User: The target is a nickel transporter from Methanosarcina, possibly just one domain of it: MMQKASQKEAFSPFFPEDLPDIVRGHEIWIEHSMQNVSPGDPVACVLCFGHNMKSDKAVQVKKVSPAIFSALGENRTVEVSTAEDHLLMQFIPTFAGYHTIGVEYDGGILNLPHPGLEGPKYYQQYTKTILPVCQVRNCQVEWIYQTISDLIVGHELEIIPLGYRRYKVGEHILLKILYDGHGLPEATVYGIHSGNQEKPLERTTDQKGMVEFELEKDGKWMFKVGHRDPEKGVKGLYDKKVMTATFTIMNVGE

The starting binder is a nanobody: QLQLQESGPGLVKPSETLSLTCTVSGGSIKILGYAWGWIRQPPGKGLEWIGHIFYNGFTNYNPSLENRVTISVDTSKNQFSLKLSSVTAADTAVYYCARVLILGVDEKRFDVRGQGTLVTVSS

Folding the sequences together gives this model.
Amino acid sequence: MMQKASQKEAFSPFFPEDLPDIVRGHEIWIEHSMQNVSPGDPVACVLCFGHNMKSDKAVQVKKVSPAIFSALGENRTVEVSTAEDHLLMQFIPTFAGYHTIGVEYDGGILNLPHPGLEGPKYYQQYTKTILPVCQVRNCQVEWIYQTISDLIVGHELEIIPLGYRRYKVGEHILLKILYDGHGLPEATVYGIHSGNQEKPLERTTDQKGMVEFELEKDGKWMFKVGHRDPEKGVKGLYDKKVMTATFTIMNVGE
Amino acid sequence: QLQLQESGPGLVKPSETLSLTCTVSGGSIKILGYAWGWIRQPPGKGLEWIGHIFYNGFTNYNPSLENRVTISVDTSKNQFSLKLSSVTAADTAVYYCARVLILGVDEKRFDVRGQGTLVTVSS
């Protein structure tokens, strides 16, 4: 498991603890524990903020923009409330198919007097997960076969699962990383299992922005990519954008 | 009920720029999950994807046209536009604007389309 740092700042463990959490490499992600969801079932997901699937606080509701996306043409807002250390997101799906749950988080412009972090930077984060909603309680592949799981929702930095399914241990997940809607080559992507958060897998995207991971353990996984763009500075406001995107899967089985 | 309507000149001279606007009504263009696209159909030929834009400004263009195409969005007017420079008779076609779903497998699905507008390139 060789670690190679080809893009750098957002995932470094070396930032001092007195810096804001988003600068220290905190990110958002979505979790849920639901196995089988049918239309009409209430859904509850949590929006976490922390590092490598270690959640520690809720972000402010006013800074997040959650939505439900579907290829059947419904883009819906979702009820959001603050719990003690996370945000709770709730909705009731009305039809079967893959639902993409996404959140944008405006981390704000931060200008820190710390060496290596000089100058104002705009921190933005994105997260997605896929919720299969099935016509029958024991969701079969054929019942969701004709729905879309790889919808591009238009986040500025976005992780797209290709060939999404109920994964088993030993299977490979294929991901496409998009920046501004184009494949992002040579980006470092981390795969984090919730039970082994200190040993992330690391892979680099190819020329089309593609990368894959073997799912070595059952349960929950998060995939994380960072990107910094000094070409997107706004004079008088910030010098560059610093972006992080995550994608989670909840139910790798064995 | 979402509706899309093309507008612009129906006649363009060779070497000039074709310019079209799509006005969206019955829904907001400022929405994630959809792209806003242009397609065309030359006489007697199949449909050709020109390009698309997300409301935040991200564009993708047909590689055969990308040197001549600009697609832009104006969320304050609920509109998006097409400019195609240096036109020739080969650019004569019916032009459609559309709401588009973009998939990770490079598939595009046009789920709402305008009525189309004929643009003729002629002296």

How does it sit on the target?

Model: All structures and binding effects described here are computed predictions rather than measurements. Numbering runs sequentially along each chain, without an antibody scheme.

The three binding loops gather around the target loop running from Ile148 to Glu156. Binder Gly33 in CDR1, and Ile102 and Gly104 in CDR3, form backbone-to-backbone hydrogen bonds with target Val153, Ile152 and Asp150, respectively. Binder Leu32, Phe54, Leu101 and Leu103 add nonpolar packing, while CDR2 also reaches target Asp180, Gly181 and His182.

User: What does F58Y do?

Model: Binder Phe58, in CDR2, rests against target Gly154, Glu156 and Asp180. Predicted affinity falls sharply with tyrosine, so the starting design stays. The variant has no reliable placement, but its added hydroxyl may be costly to bury where a nonpolar ring edge sits.

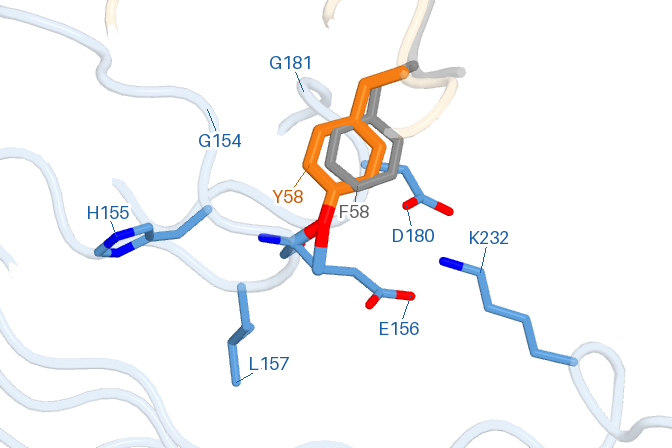
F58Y is shown with the old side chain in gray, the new one in orange, and target residues including Gly154, Glu156 and Asp180 in blue. Each close-up shows one of several predicted models, with close polar atoms joined by dashes; the text goes by what most predictions agree on, which may be fewer bonds.

User: What about I102V?

Model: Binder Ile102, in CDR3, meets target Ile152 through both packing and a backbone hydrogen bond. The change is predicted to be beneficial, giving a new best design so far. Valine keeps both interactions, so the contacts do not explain the gain; a branched side chain one carbon smaller may simply fit more easily.

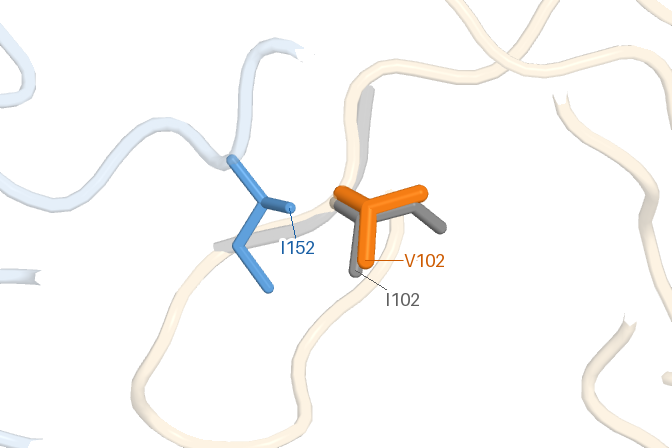
I102V is shown beside target Ile152.

User: With Val102 carried forward, how does G104N fare?

Model: The backbone of binder Gly104, in CDR3, hydrogen-bonds to target Asp150 and Lys176. Predicted affinity is much lower with asparagine, and glycine stays. Asn104 only grazes target Asp150 and Ile152, and its neighbours suffer too: binder Leu103 leaves target Leu151, Val105 loses its hydrogen bond to target Asp150, and Asp106 loses a salt bridge to target Lys176. Binder Val105 gains packing against that lysine. A side chain here probably pushes the loop out of place.

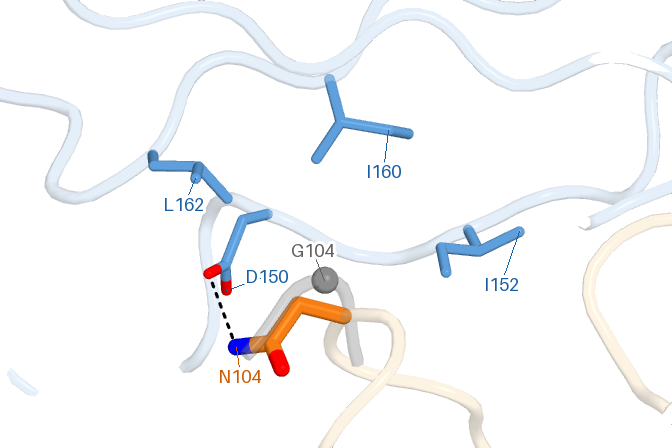
G104N is shown with target Asp150, Ile152, Ile160 and Leu162.

User: What happens with L32I?

Model: Binder Leu32, in CDR1, lies against target Phe69, Glu104 and Gly154, and its backbone bonds to target Asn75. The change is predicted to be strongly deleterious and is dropped. No dependable pose emerges. Since the two residues are equal in size, isoleucine's branch nearer the backbone is a plausible cause.

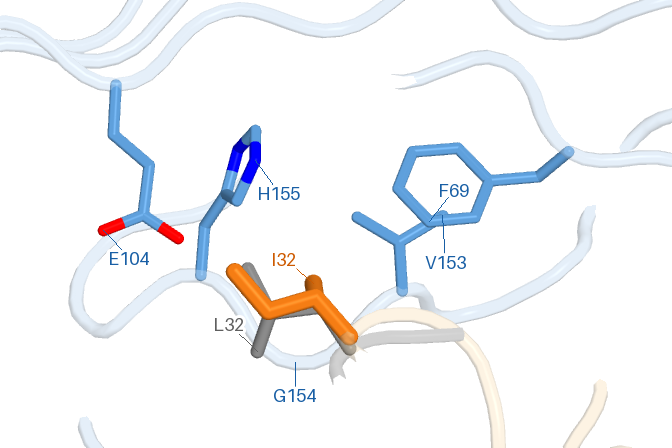
L32I is shown near target Phe69, Glu104 and Gly154.

User: And N60H?

Model: Binder Asn60, in CDR2, hydrogen-bonds to the backbone of target Gly181. Predicted affinity falls steeply, so asparagine remains. The variant's position is uncertain, but the bulkier ring may be unable to make that bond at the same distance and angle.

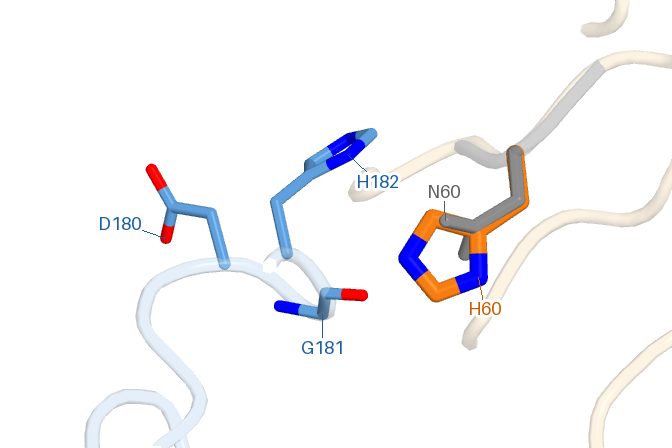
N60H is laid onto the earlier design's pose, beside target Asp180, Gly181 and His182.

User: How does D106A compare?

Model: In the best design so far, Asp106 in CDR3 forms a salt bridge with target Lys176. Alanine gives far lower predicted affinity and is not kept. Its contacts cannot be assigned reliably, though losing the charge pair is the simplest explanation.

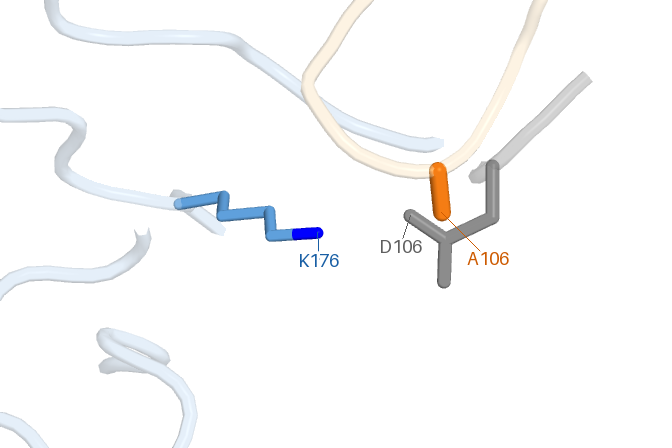
D106A is overlaid on the earlier pose, next to target Lys176.

User: What does G104L do?

Model: Binder Gly104 holds CDR3 to target Asp150 and Lys176 through its backbone. Leucine is predicted to be highly deleterious, so glycine is retained. There is no trustworthy pose, but with polar and nonpolar replacements both disfavored, room or backbone geometry seems to matter more than polarity.

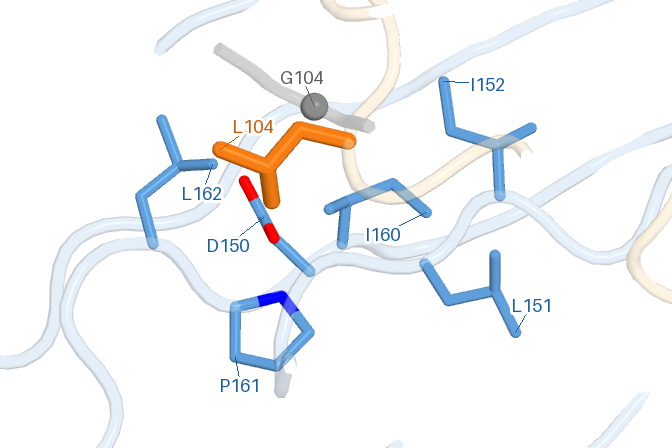
G104L is placed on the earlier pose, near target Asp150, Ile152, Ile160 and Leu162.

User: What about F58H?

Model: In the best design so far, the ring of Phe58 contacts target His155, Glu156 and Asp180. Predicted affinity falls a long way with histidine, and the change is discarded. The binding arrangement is unresolved. Histidine is aromatic but smaller and more polar, which suggests that a ring alone is insufficient.

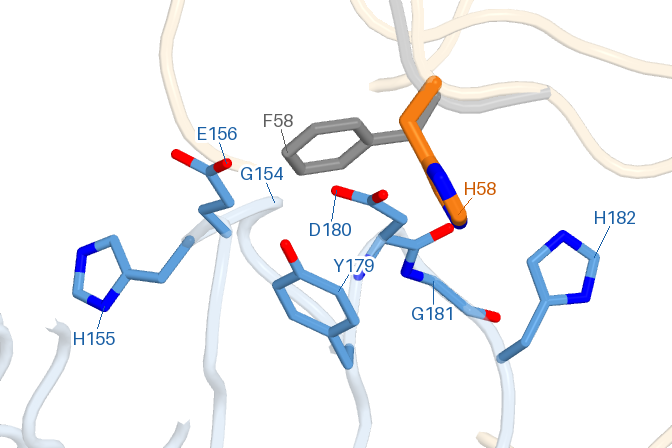
F58H is superimposed on the earlier pose, with target His155, Glu156 and Asp180.

User: How does the G104R trial turn out?

Model: This puts a long, positive side chain on binder Gly104, whose backbone bonds to target Asp150 and Lys176. Predicted affinity is much lower, and glycine again stays. No convincing placement is found. Any attraction to target Asp150 is probably outweighed by the difficulty of accommodating a side chain.

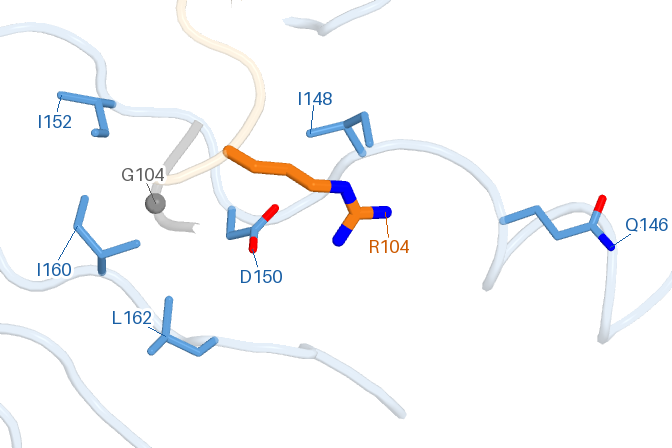
G104R is shown among target Ile148, Asp150, Ile152 and Ile160.

User: And F58N?

Model: A small amide replaces the binder ring that lies against target His155, Glu156 and Asp180. The change is predicted to be severely deleterious, leaving Phe58 in place. The pose is uncertain here too. Tyrosine, histidine and asparagine all add polarity, so this spot appears to prefer a nonpolar ring despite its acidic neighbours.

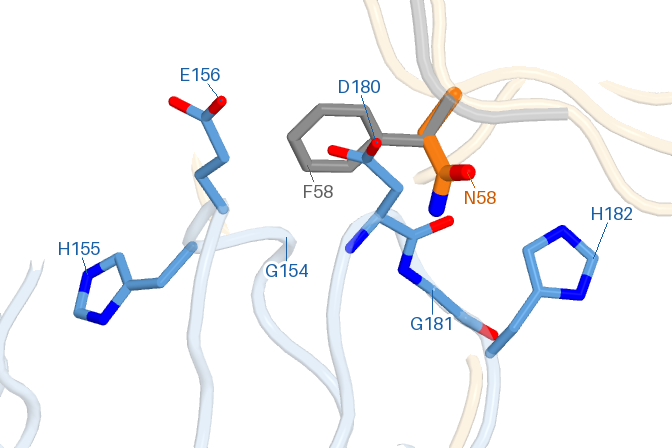
F58N is laid onto the earlier pose, beside target His155, Glu156 and Asp180.

User: What happens with G33D?

Model: Binder Gly33, in CDR1, pairs its backbone with that of target Val153. Predicted affinity falls markedly, so aspartate is not adopted. Without a reliable pose the cause is tentative, but a side chain could keep the two backbones apart.

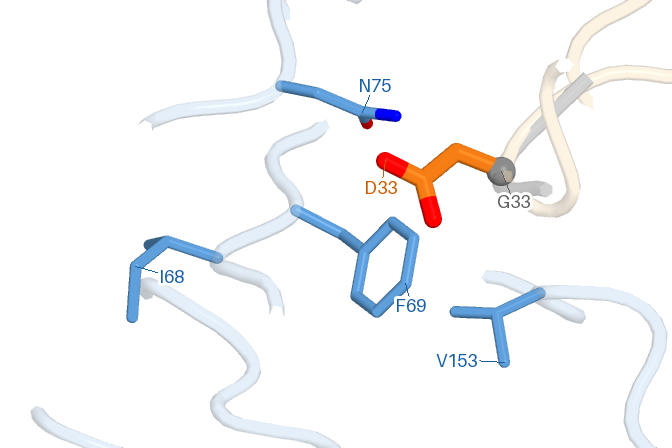
G33D is overlaid on the earlier pose, with target Phe69, Asn75 and Val153.

User: What does Y34N do?

Model: Binder Tyr34, in CDR1, only brushes target Gly73 and Glu74. The change is predicted to be neutral, and the best design so far keeps tyrosine. The binder does shift: its Asn34 and Tyr55 meet target Phe69, Tyr55 hydrogen-bonds to target Glu104, and Ile31 pairs backbones with target Asn75. Meanwhile, binder Leu32 loses its contacts with target Phe69, Asn75 and Gly154. These gains and losses may roughly cancel.

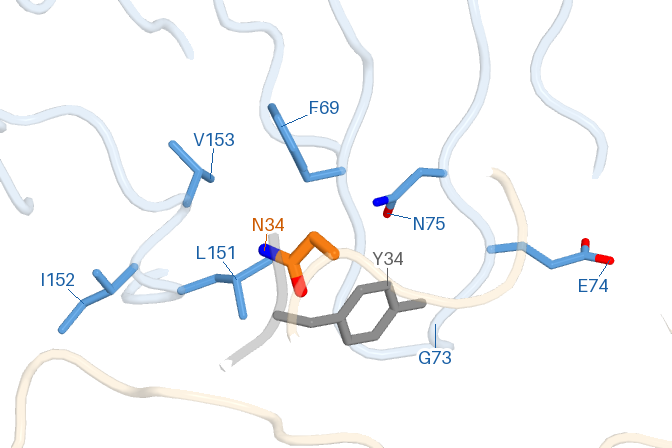
Y34N is shown with target Phe69, Gly73, Glu74 and Asn75.

User: How about G33A?

Model: This adds a methyl group where binder Gly33 bonds to the backbone of target Val153. Predicted affinity is far lower, so Gly33 remains. The variant cannot be placed with confidence. Because alanine is disfavored along with aspartate, tight space or a backbone shape suited to glycine is a likelier explanation than charge.

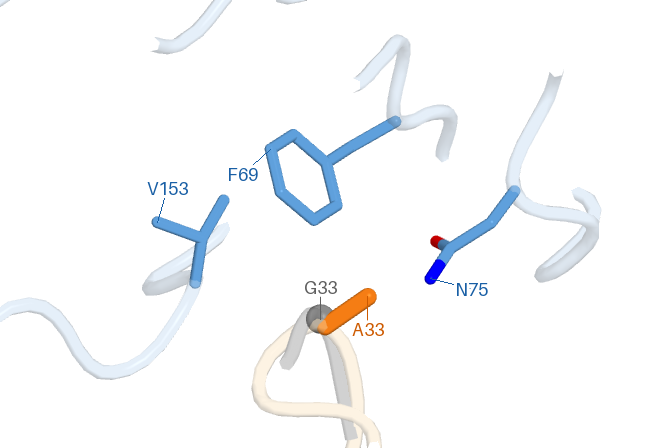
G33A is placed on the earlier pose, near target Phe69, Asn75 and Val153.

User: What is the effect of F54Y?

Model: Binder Phe54, in CDR2, covers target Ile152, Val153 and Gly154. Tyrosine is predicted to be strongly deleterious and is set aside. Its contacts are unclear, but the hydroxyl may crowd this largely nonpolar patch or be buried without a partner.

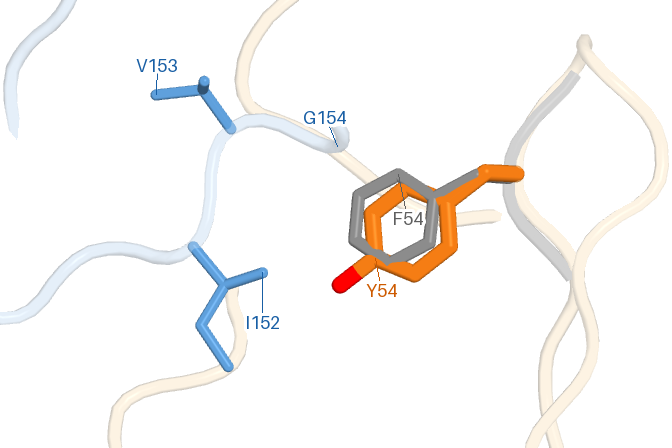
F54Y is superimposed on the earlier pose, against target Ile152, Val153 and Gly154.

User: And N56R?

Model: Binder Asn56, in CDR2, hydrogen-bonds to the backbone of target Gly154. Predicted affinity rises substantially, and this becomes the best design so far. Arg56 keeps that bond and adds a salt bridge to target Glu104. Its length and positive charge probably let it reach a new partner without giving up the old one.

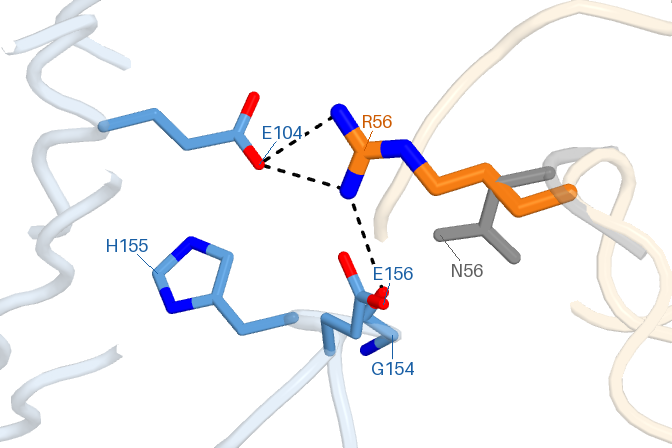
N56R is shown with target Glu104, Gly154, His155 and Glu156.

User: Which design is best overall?

Model: The one carrying I102V+N56R, whose predicted affinity is far higher than that of the starting design: QLQLQESGPGLVKPSETLSLTCTVSGGSIKILGYAWGWIRQPPGKGLEWIGHIFYRGFTNYNPSLENRVTISVDTSKNQFSLKLSSVTAADTAVYYCARVLVLGVDEKRFDVRGQGTLVTVSS

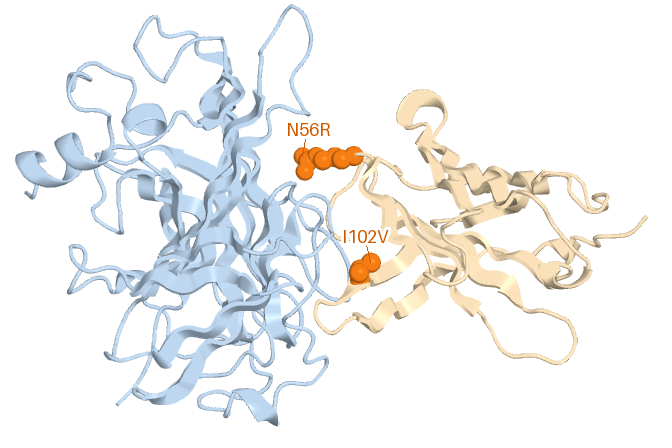
The whole final complex is shown with the target in pale blue, the binder in pale orange, and the side chains changed by I102V+N56R as orange spheres.

User: What does this target want from a binder?

Model: The predictions favor close backbone pairing with target Asp150, Ile152 and Val153, with glycine at binder positions 33 and 104 and valine over isoleucine at 102. Around that, they favor nonpolar side chains of particular shapes: leucine at binder position 32 and phenylalanine at 54 and 58. Binder Leu101 and Leu103 also supply packing, though no trial varies them.

Polar side chains are favored where they have a specific partner: binder Arg56 with target Glu104, binder Asp106 with target Lys176, and binder Asn60 with the backbone of target Gly181. Binder position 34 tolerates asparagine as well as tyrosine. The predictions argue against adding side chains to either glycine, making either phenylalanine more polar, moving the branch of Leu32, putting histidine at 60, or removing the charge at 106.